# Mutating a nanobody against a FeoC-like transcriptional regulator

The target was a FeoC-like transcriptional regulator from Gammaproteobacteria.

Target sequence: MILSKVTAYLRERKRASVQDMSFALAAAPDALQAMLATLERKGRVRRLPAGSACGGGCHKCAPHSVEIYEWVDAG

Starting nanobody, numbered sequentially along the chain: QVQLQESGGGLVQAGGSLRLSCAVSGIAVHRLFMYWYRQAPGKQRELVAIIADDGRIRYADSAKGRFTISRDNTKNTVYLQMDNLKPEDTAVYYCNAFYNNRSYWGQGTQVTVSS

Predicted complex (target, then binder):
Amino acid sequence: MILSKVTAYLRERKRASVQDMSFALAAAPDALQAMLATLERKGRVRRLPAGSACGGGCHKCAPHSVEIYEWVDAG
Amino acid sequence: QVQLQESGGGLVQAGGSLRLSCAVSGIAVHRLFMYWYRQAPGKQRELVAIIADDGRIRYADSAKGRFTISRDNTKNTVYLQMDNLKPEDTAVYYCNAFYNNRSYWGQGTQVTVSS
């Protein structure tokens, strides 16, 4: 199920852009954005400010135009 | 402003080949993540292939082994070479760019594979 793959990817990587996830998971950015919005509402991920630092899946430090999500550990 | 225009669709017999083109204007194609999607009648749009800004490539399972995405930076164009076409490949094919948290779409090109 794609949502579980998104969750697992971010839990492992901690941070990733929508582009990184679309590429790694072979998934449409639109679908990922919808899933990430759901996870954000549930407090499982947070959207980082533009220009945020690179995570494991974002080697090129995010420019202003790149949307990055960070996994929120529950404890 | 980013604009995309597909071409190369048409009618082809099963087992045949087509090459789709997506001409990009308004930005250098190597700055974009470029995607091919398709939408068959009565179905949701589905991803076919991705070429990342750095040239890495991924395929959906339905496309692996038969379709090839490529890019020509001098012509600012992305291609989808489709080989061994099957009737189930019949769909409108769209190119898409994802840039600055927005999707940009072409108008689509019809591919029809007759048995």

All structures and effects on binding were computed, and none was tested experimentally.

## Tyr35Met

With Tyr35Met in CDR1, the nanobody was predicted to bind about as well as the starting design, which remained the baseline. Tyrosine had hydrogen-bonded to target Ser22 and lain against Ser22 and Pro29, whereas methionine kept only Pro29. Binder Asp53 also lost its salt bridge to target Lys60. Binder Phe33 gained contact with Ser22 and Pro29, perhaps compensating.

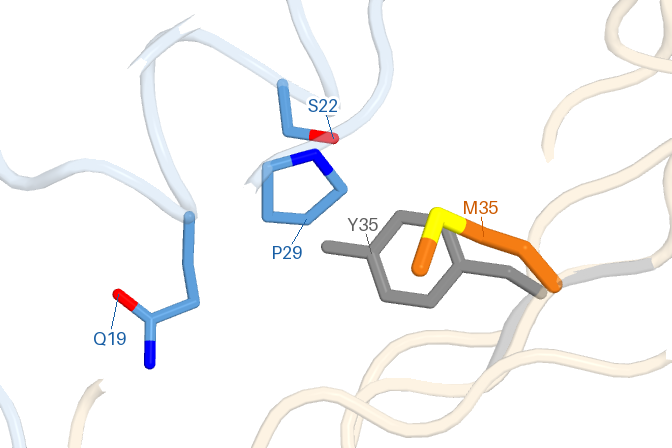
Tyr35Met near Gln19, Ser22 and Pro29, with the old side chain gray, the new one orange and target residues blue. Only one of the repeated predictions is pictured each time, with dashes for its possible hydrogen bonds; the text counts only contacts that most of the models share.

## Ile50Val

After Ile50Val in CDR2, the modeled hold on the target was looser than the baseline's. Both side chains touched target Phe23, but valine is one carbon smaller and probably fitted the ring less snugly.

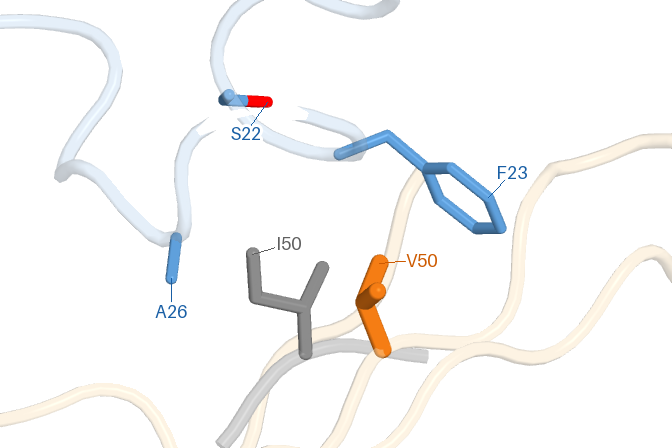
Ile50Val near target Ser22, Phe23 and Ala26.

## Phe98Gly

The predicted effect of Phe98Gly in CDR3 was unfavorable. Phenylalanine had covered target Val18, Gln19, Pro29 and Gln33, and the mutant gave no reliable model of the complex. Removing the side chain presumably left this patch uncovered.

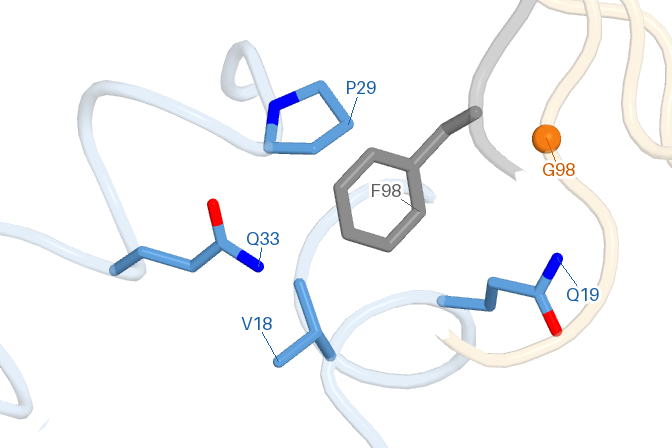
Phe98Gly near target Val18, Gln19, Pro29 and Gln33.

## Ile50Asp

Introducing Ile50Asp left a much weaker predicted binder, with no dependable binding orientation. Isoleucine had offered target Phe23 a hydrocarbon surface. A carboxylate there would probably give up water without finding a charged partner.

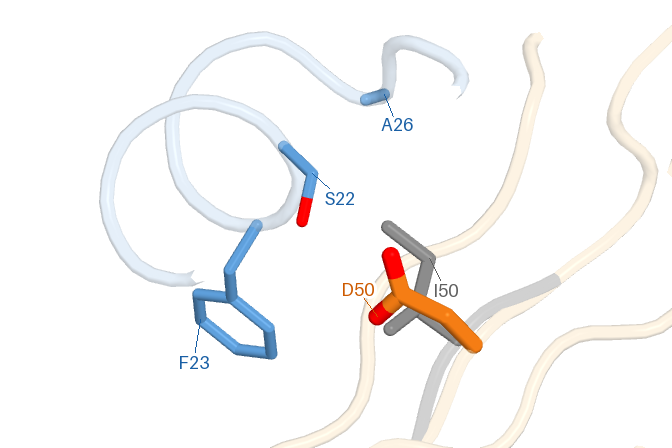
Ile50Asp, laid onto the baseline's pose, near target Ser22, Phe23 and Ala26.

## Phe98Trp

With Phe98Trp, the nanobody was expected to bind better, and this mutant became the baseline. Tryptophan met the same target residues as phenylalanine: Val18, Gln19, Pro29 and Gln33. Its larger ring system plausibly covered them more fully.

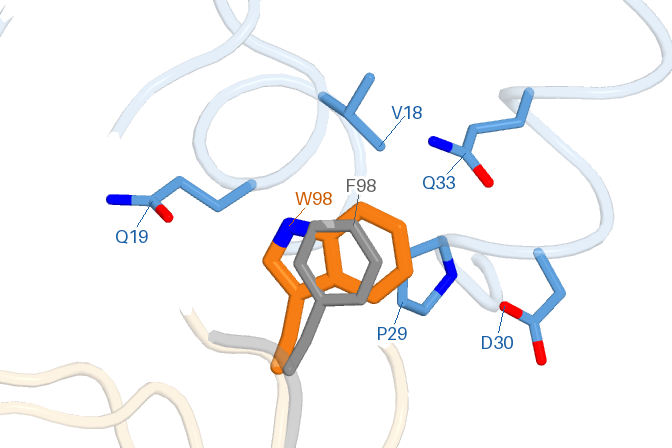
Phe98Trp near target Val18, Gln19, Pro29, Asp30 and Gln33.

## Asp53Phe

After Asp53Phe in CDR2, the predicted grip was looser than the baseline's. Aspartate had only grazed target Gln19 in this baseline, while phenylalanine rested against Ala62. That small contact may not have repaid placing a bulky hydrophobic group at a formerly charged position.

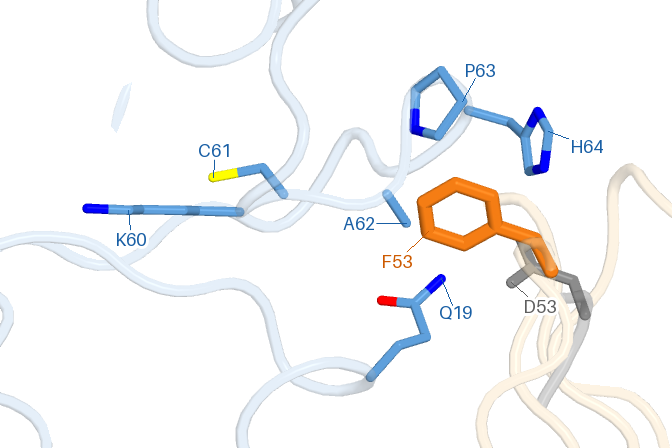
Asp53Phe near target Gln19 and the stretch from Lys60 to His64.

## Arg56Val

The computed effect of Arg56Val in CDR2 was strongly unfavorable. Arginine had lain against target Phe23, and the mutant could not be placed with confidence. Arginine's long chain and flat, charged tip suit an aromatic ring, which short, branched valine probably could not reach as well.

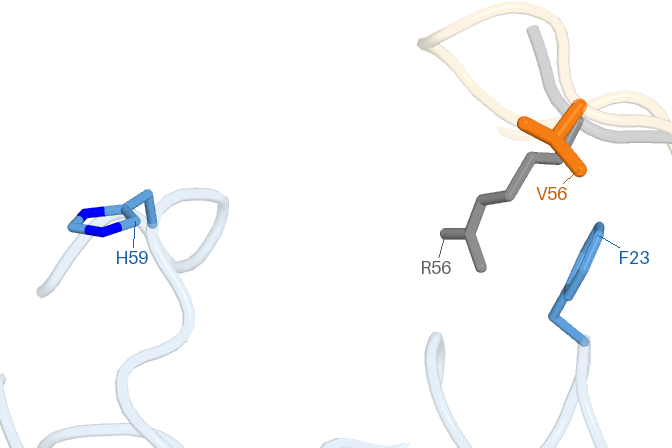
Arg56Val near target Phe23 and His59.

## Ile57Thr

Swapping in Ile57Thr, also in CDR2, produced a stronger predicted binder that became the baseline. Both residues merely brushed target Phe23, so direct contact did not explain the gain. Binder Ile50 newly reached target Ala26, suggesting a small adjustment nearby.

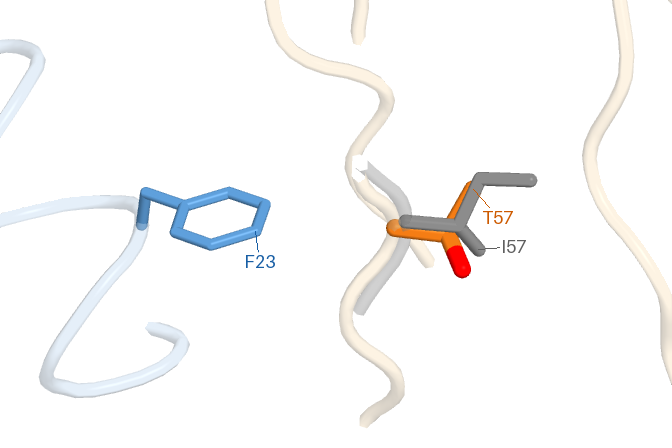
Ile57Thr near target Phe23.

## Trp98Ile

With Trp98Ile, the nanobody was predicted to bind far worse than the baseline. Tryptophan had spanned target Val18, Pro29, Asp30 and Gln33, but isoleucine reached only Pro29. Hydrogen bonds from the backbone of binder Asn101 to target Gln33 and from binder Ser103 to target Asp30 disappeared, as did the contact of Ile50 with Ala26. Position 98 apparently needed a broad aromatic surface, beyond hydrophobicity alone.

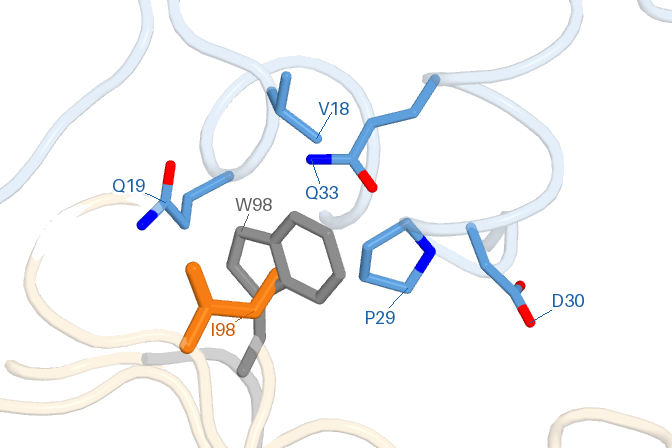
Trp98Ile near target Val18, Gln19, Pro29, Asp30 and Gln33.

## Ile50Pro

After Ile50Pro, the computed hold was far looser, and no trustworthy complex emerged. Isoleucine had touched target Phe23 and Ala26. Proline has less reach and no backbone NH, so it may have both spoiled this packing and distorted the strand leading into CDR2.

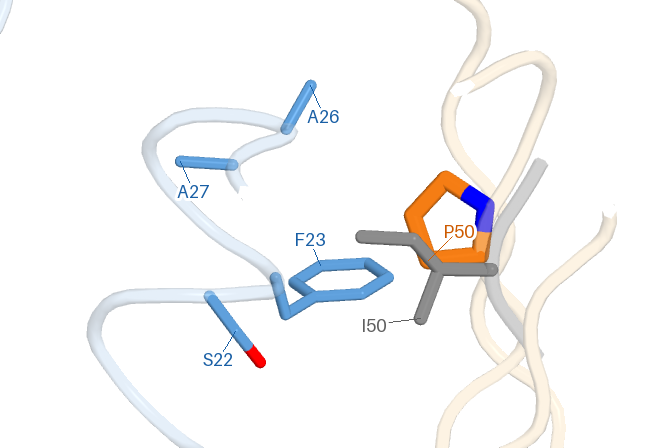
Ile50Pro near target Ser22, Phe23, Ala26 and Ala27.

## Tyr35Arg

The predicted effect of Tyr35Arg was strongly unfavorable, and the mutant's position on the target was uncertain. Tyrosine had fitted against target Ser22 and Pro29, hydrogen-bonding to the serine. Since methionine had been tolerated, the likely problem was arginine's charge or length in an uncharged niche, more than the loss of that bond.

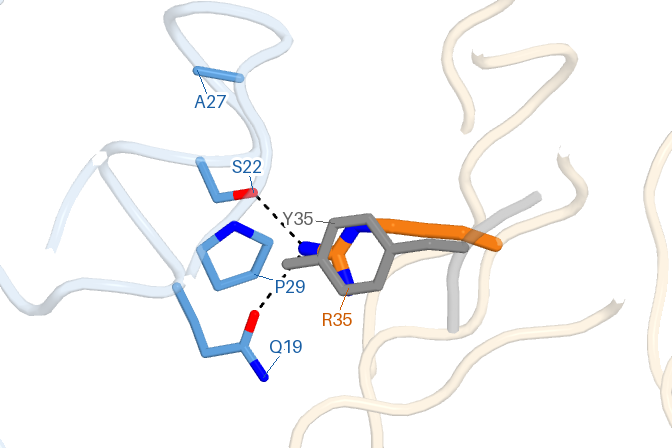
Tyr35Arg near target Gln19, Ser22, Ala27 and Pro29.

## Leu32Val

Introducing Leu32Val in CDR1 gave a stronger predicted binder, which was carried forward as the baseline. Neither residue touched the target consistently. Binder Trp98 regained contact with target Gln19, while binder Ile50 lost Ala26. The benefit may have come indirectly through loop shape, but the contacts left its cause unclear.

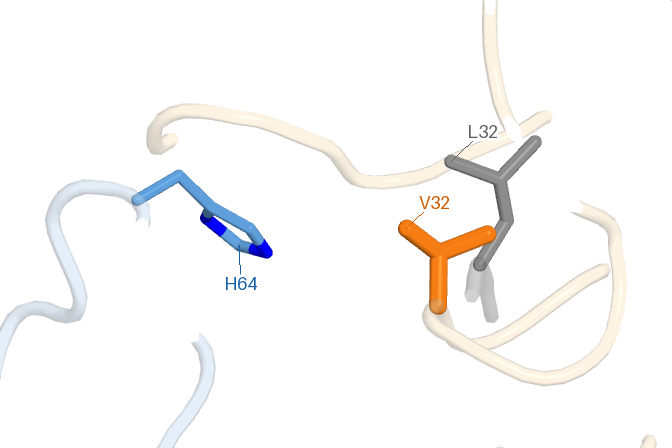
Leu32Val near target His64.

## Phe33Leu

With Phe33Leu in CDR1, binding was expected to be far worse than the baseline's. Phenylalanine had met target Gln19 and Phe23, whereas leucine kept only Gln19. Binder Ile50 regained Ala26, but Tyr35 lost its packing against Ser22, Trp98 lost Asp30, and the backbone of Asn101 lost its hydrogen bond to Gln33. The ring at position 33 thus seemed to help seat the wider interface.

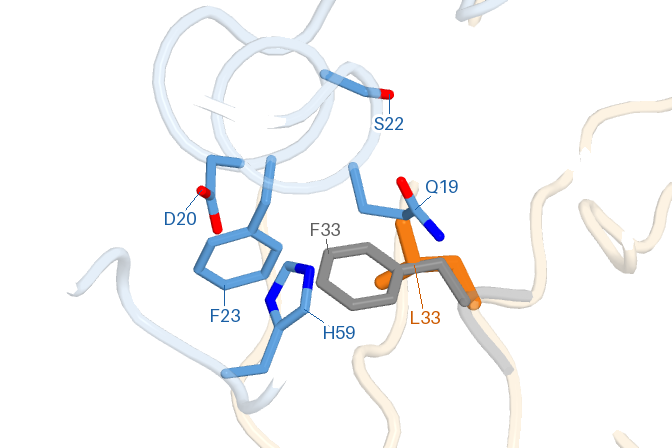
Phe33Leu near target Gln19, Asp20, Ser22, Phe23 and His59.

## Arg31Asn

After Arg31Asn in CDR1, the modeled hold was about as tight as before, and the baseline stood. Arginine had made no stable contact, while asparagine touched target Pro63 and formed a backbone hydrogen bond with His64. Binder Asn101 lost its hydrogen bond to the backbone of target Ser65, possibly canceling the gain.

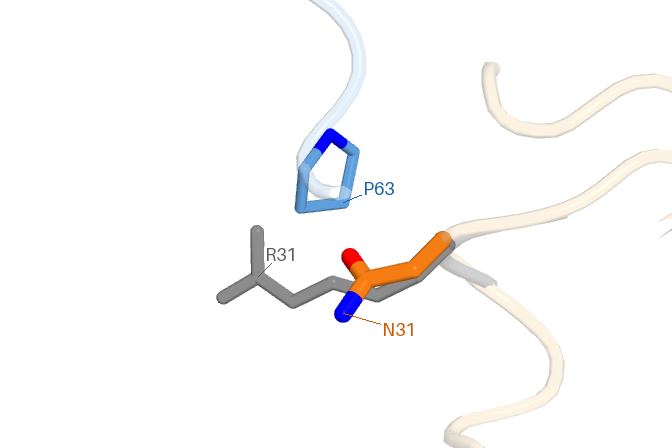
Arg31Asn near target Pro63.

## Phe33Tyr

The computed effect of Phe33Tyr was neutral, and the mutation was not kept. Tyrosine preserved the ring's contacts with target Gln19 and Phe23 and added a hydrogen bond to Asp20, while binder Asn101 lost its bond to the target's Ser65 backbone. Set beside the leucine mutant, this suggested that the ring mattered more than the hydroxyl.

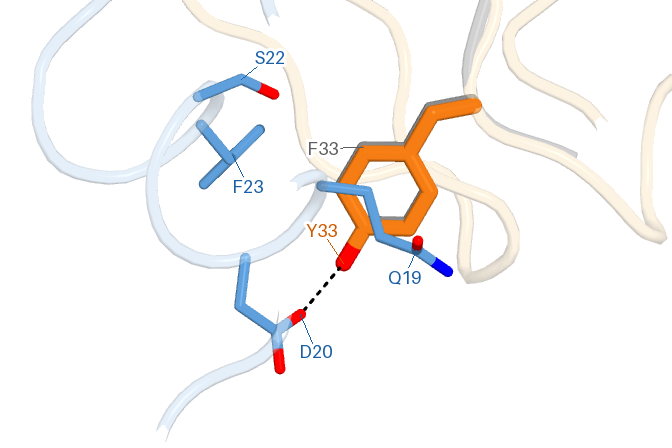
Phe33Tyr near target Gln19, Asp20, Ser22 and Phe23.

## Arg58Lys

Swapping in Arg58Lys in CDR2 left a roughly equal predicted binder, so the baseline was unchanged. Lysine retained arginine's contact with target Phe23 and added Ala26, while binder Asn101 again lost its bond to the Ser65 backbone. Either long, positive side chain apparently suited the ring.

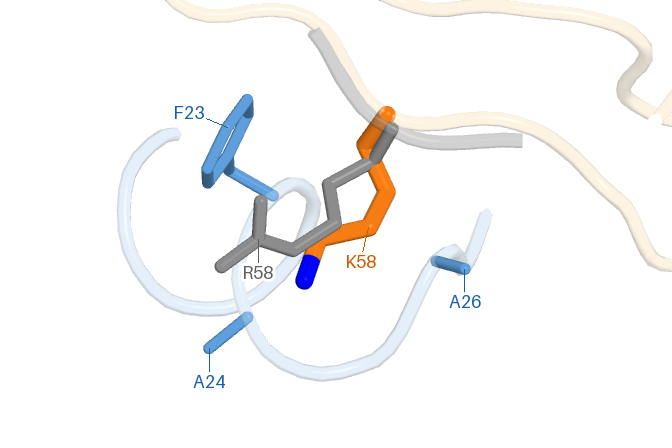
Arg58Lys near target Phe23, Ala24 and Ala26.

## The final design and the target's preferences

The best design was Leu32Val/Ile57Thr/Phe98Trp. It was predicted to bind far better than the starting nanobody, through a confidently modeled interface.

Final sequence: QVQLQESGGGLVQAGGSLRLSCAVSGIAVHRVFMYWYRQAPGKQRELVAIIADDGRTRYADSAKGRFTISRDNTKNTVYLQMDNLKPEDTAVYYCNAWYNNRSYWGQGTQVTVSS

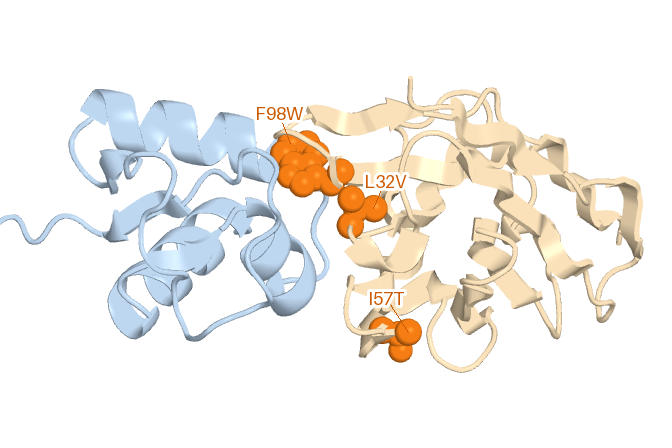
The final complex, with the target pale blue, the binder pale orange and the mutated side chains as orange spheres.

The predictions favored close packing around target Phe23, which was surrounded by binder Phe33, Ile50, Ala52, Arg56 and Arg58. Position 33 called for an aromatic ring, either phenylalanine or tyrosine. Isoleucine was the best residue tried at 50, arginine was preferred to valine at 56, and either arginine or lysine served at 58.

At the patch formed by target Val18, Gln19, Pro29, Asp30 and Gln33, the predictions favored a large aromatic residue at binder position 98, ideally tryptophan. Position 35, beside target Ser22 and Pro29, accepted uncharged tyrosine or methionine. Framework Tyr37 and Leu47 covered the target's Ala26 to Ala28 loop, and CDR3 residues Asn101 and Ser103 supplied hydrogen bonds, although none of these four was mutated. Val32 and Thr57 were favored despite little direct contact.

The models argued against losing the ring at 33 or 98, shortening the side chain at 50 or 56, and introducing aspartate or proline at 50, arginine at 35 or phenylalanine at 53. New hydrogen bonds from positions 31 and 33 brought no net predicted gain.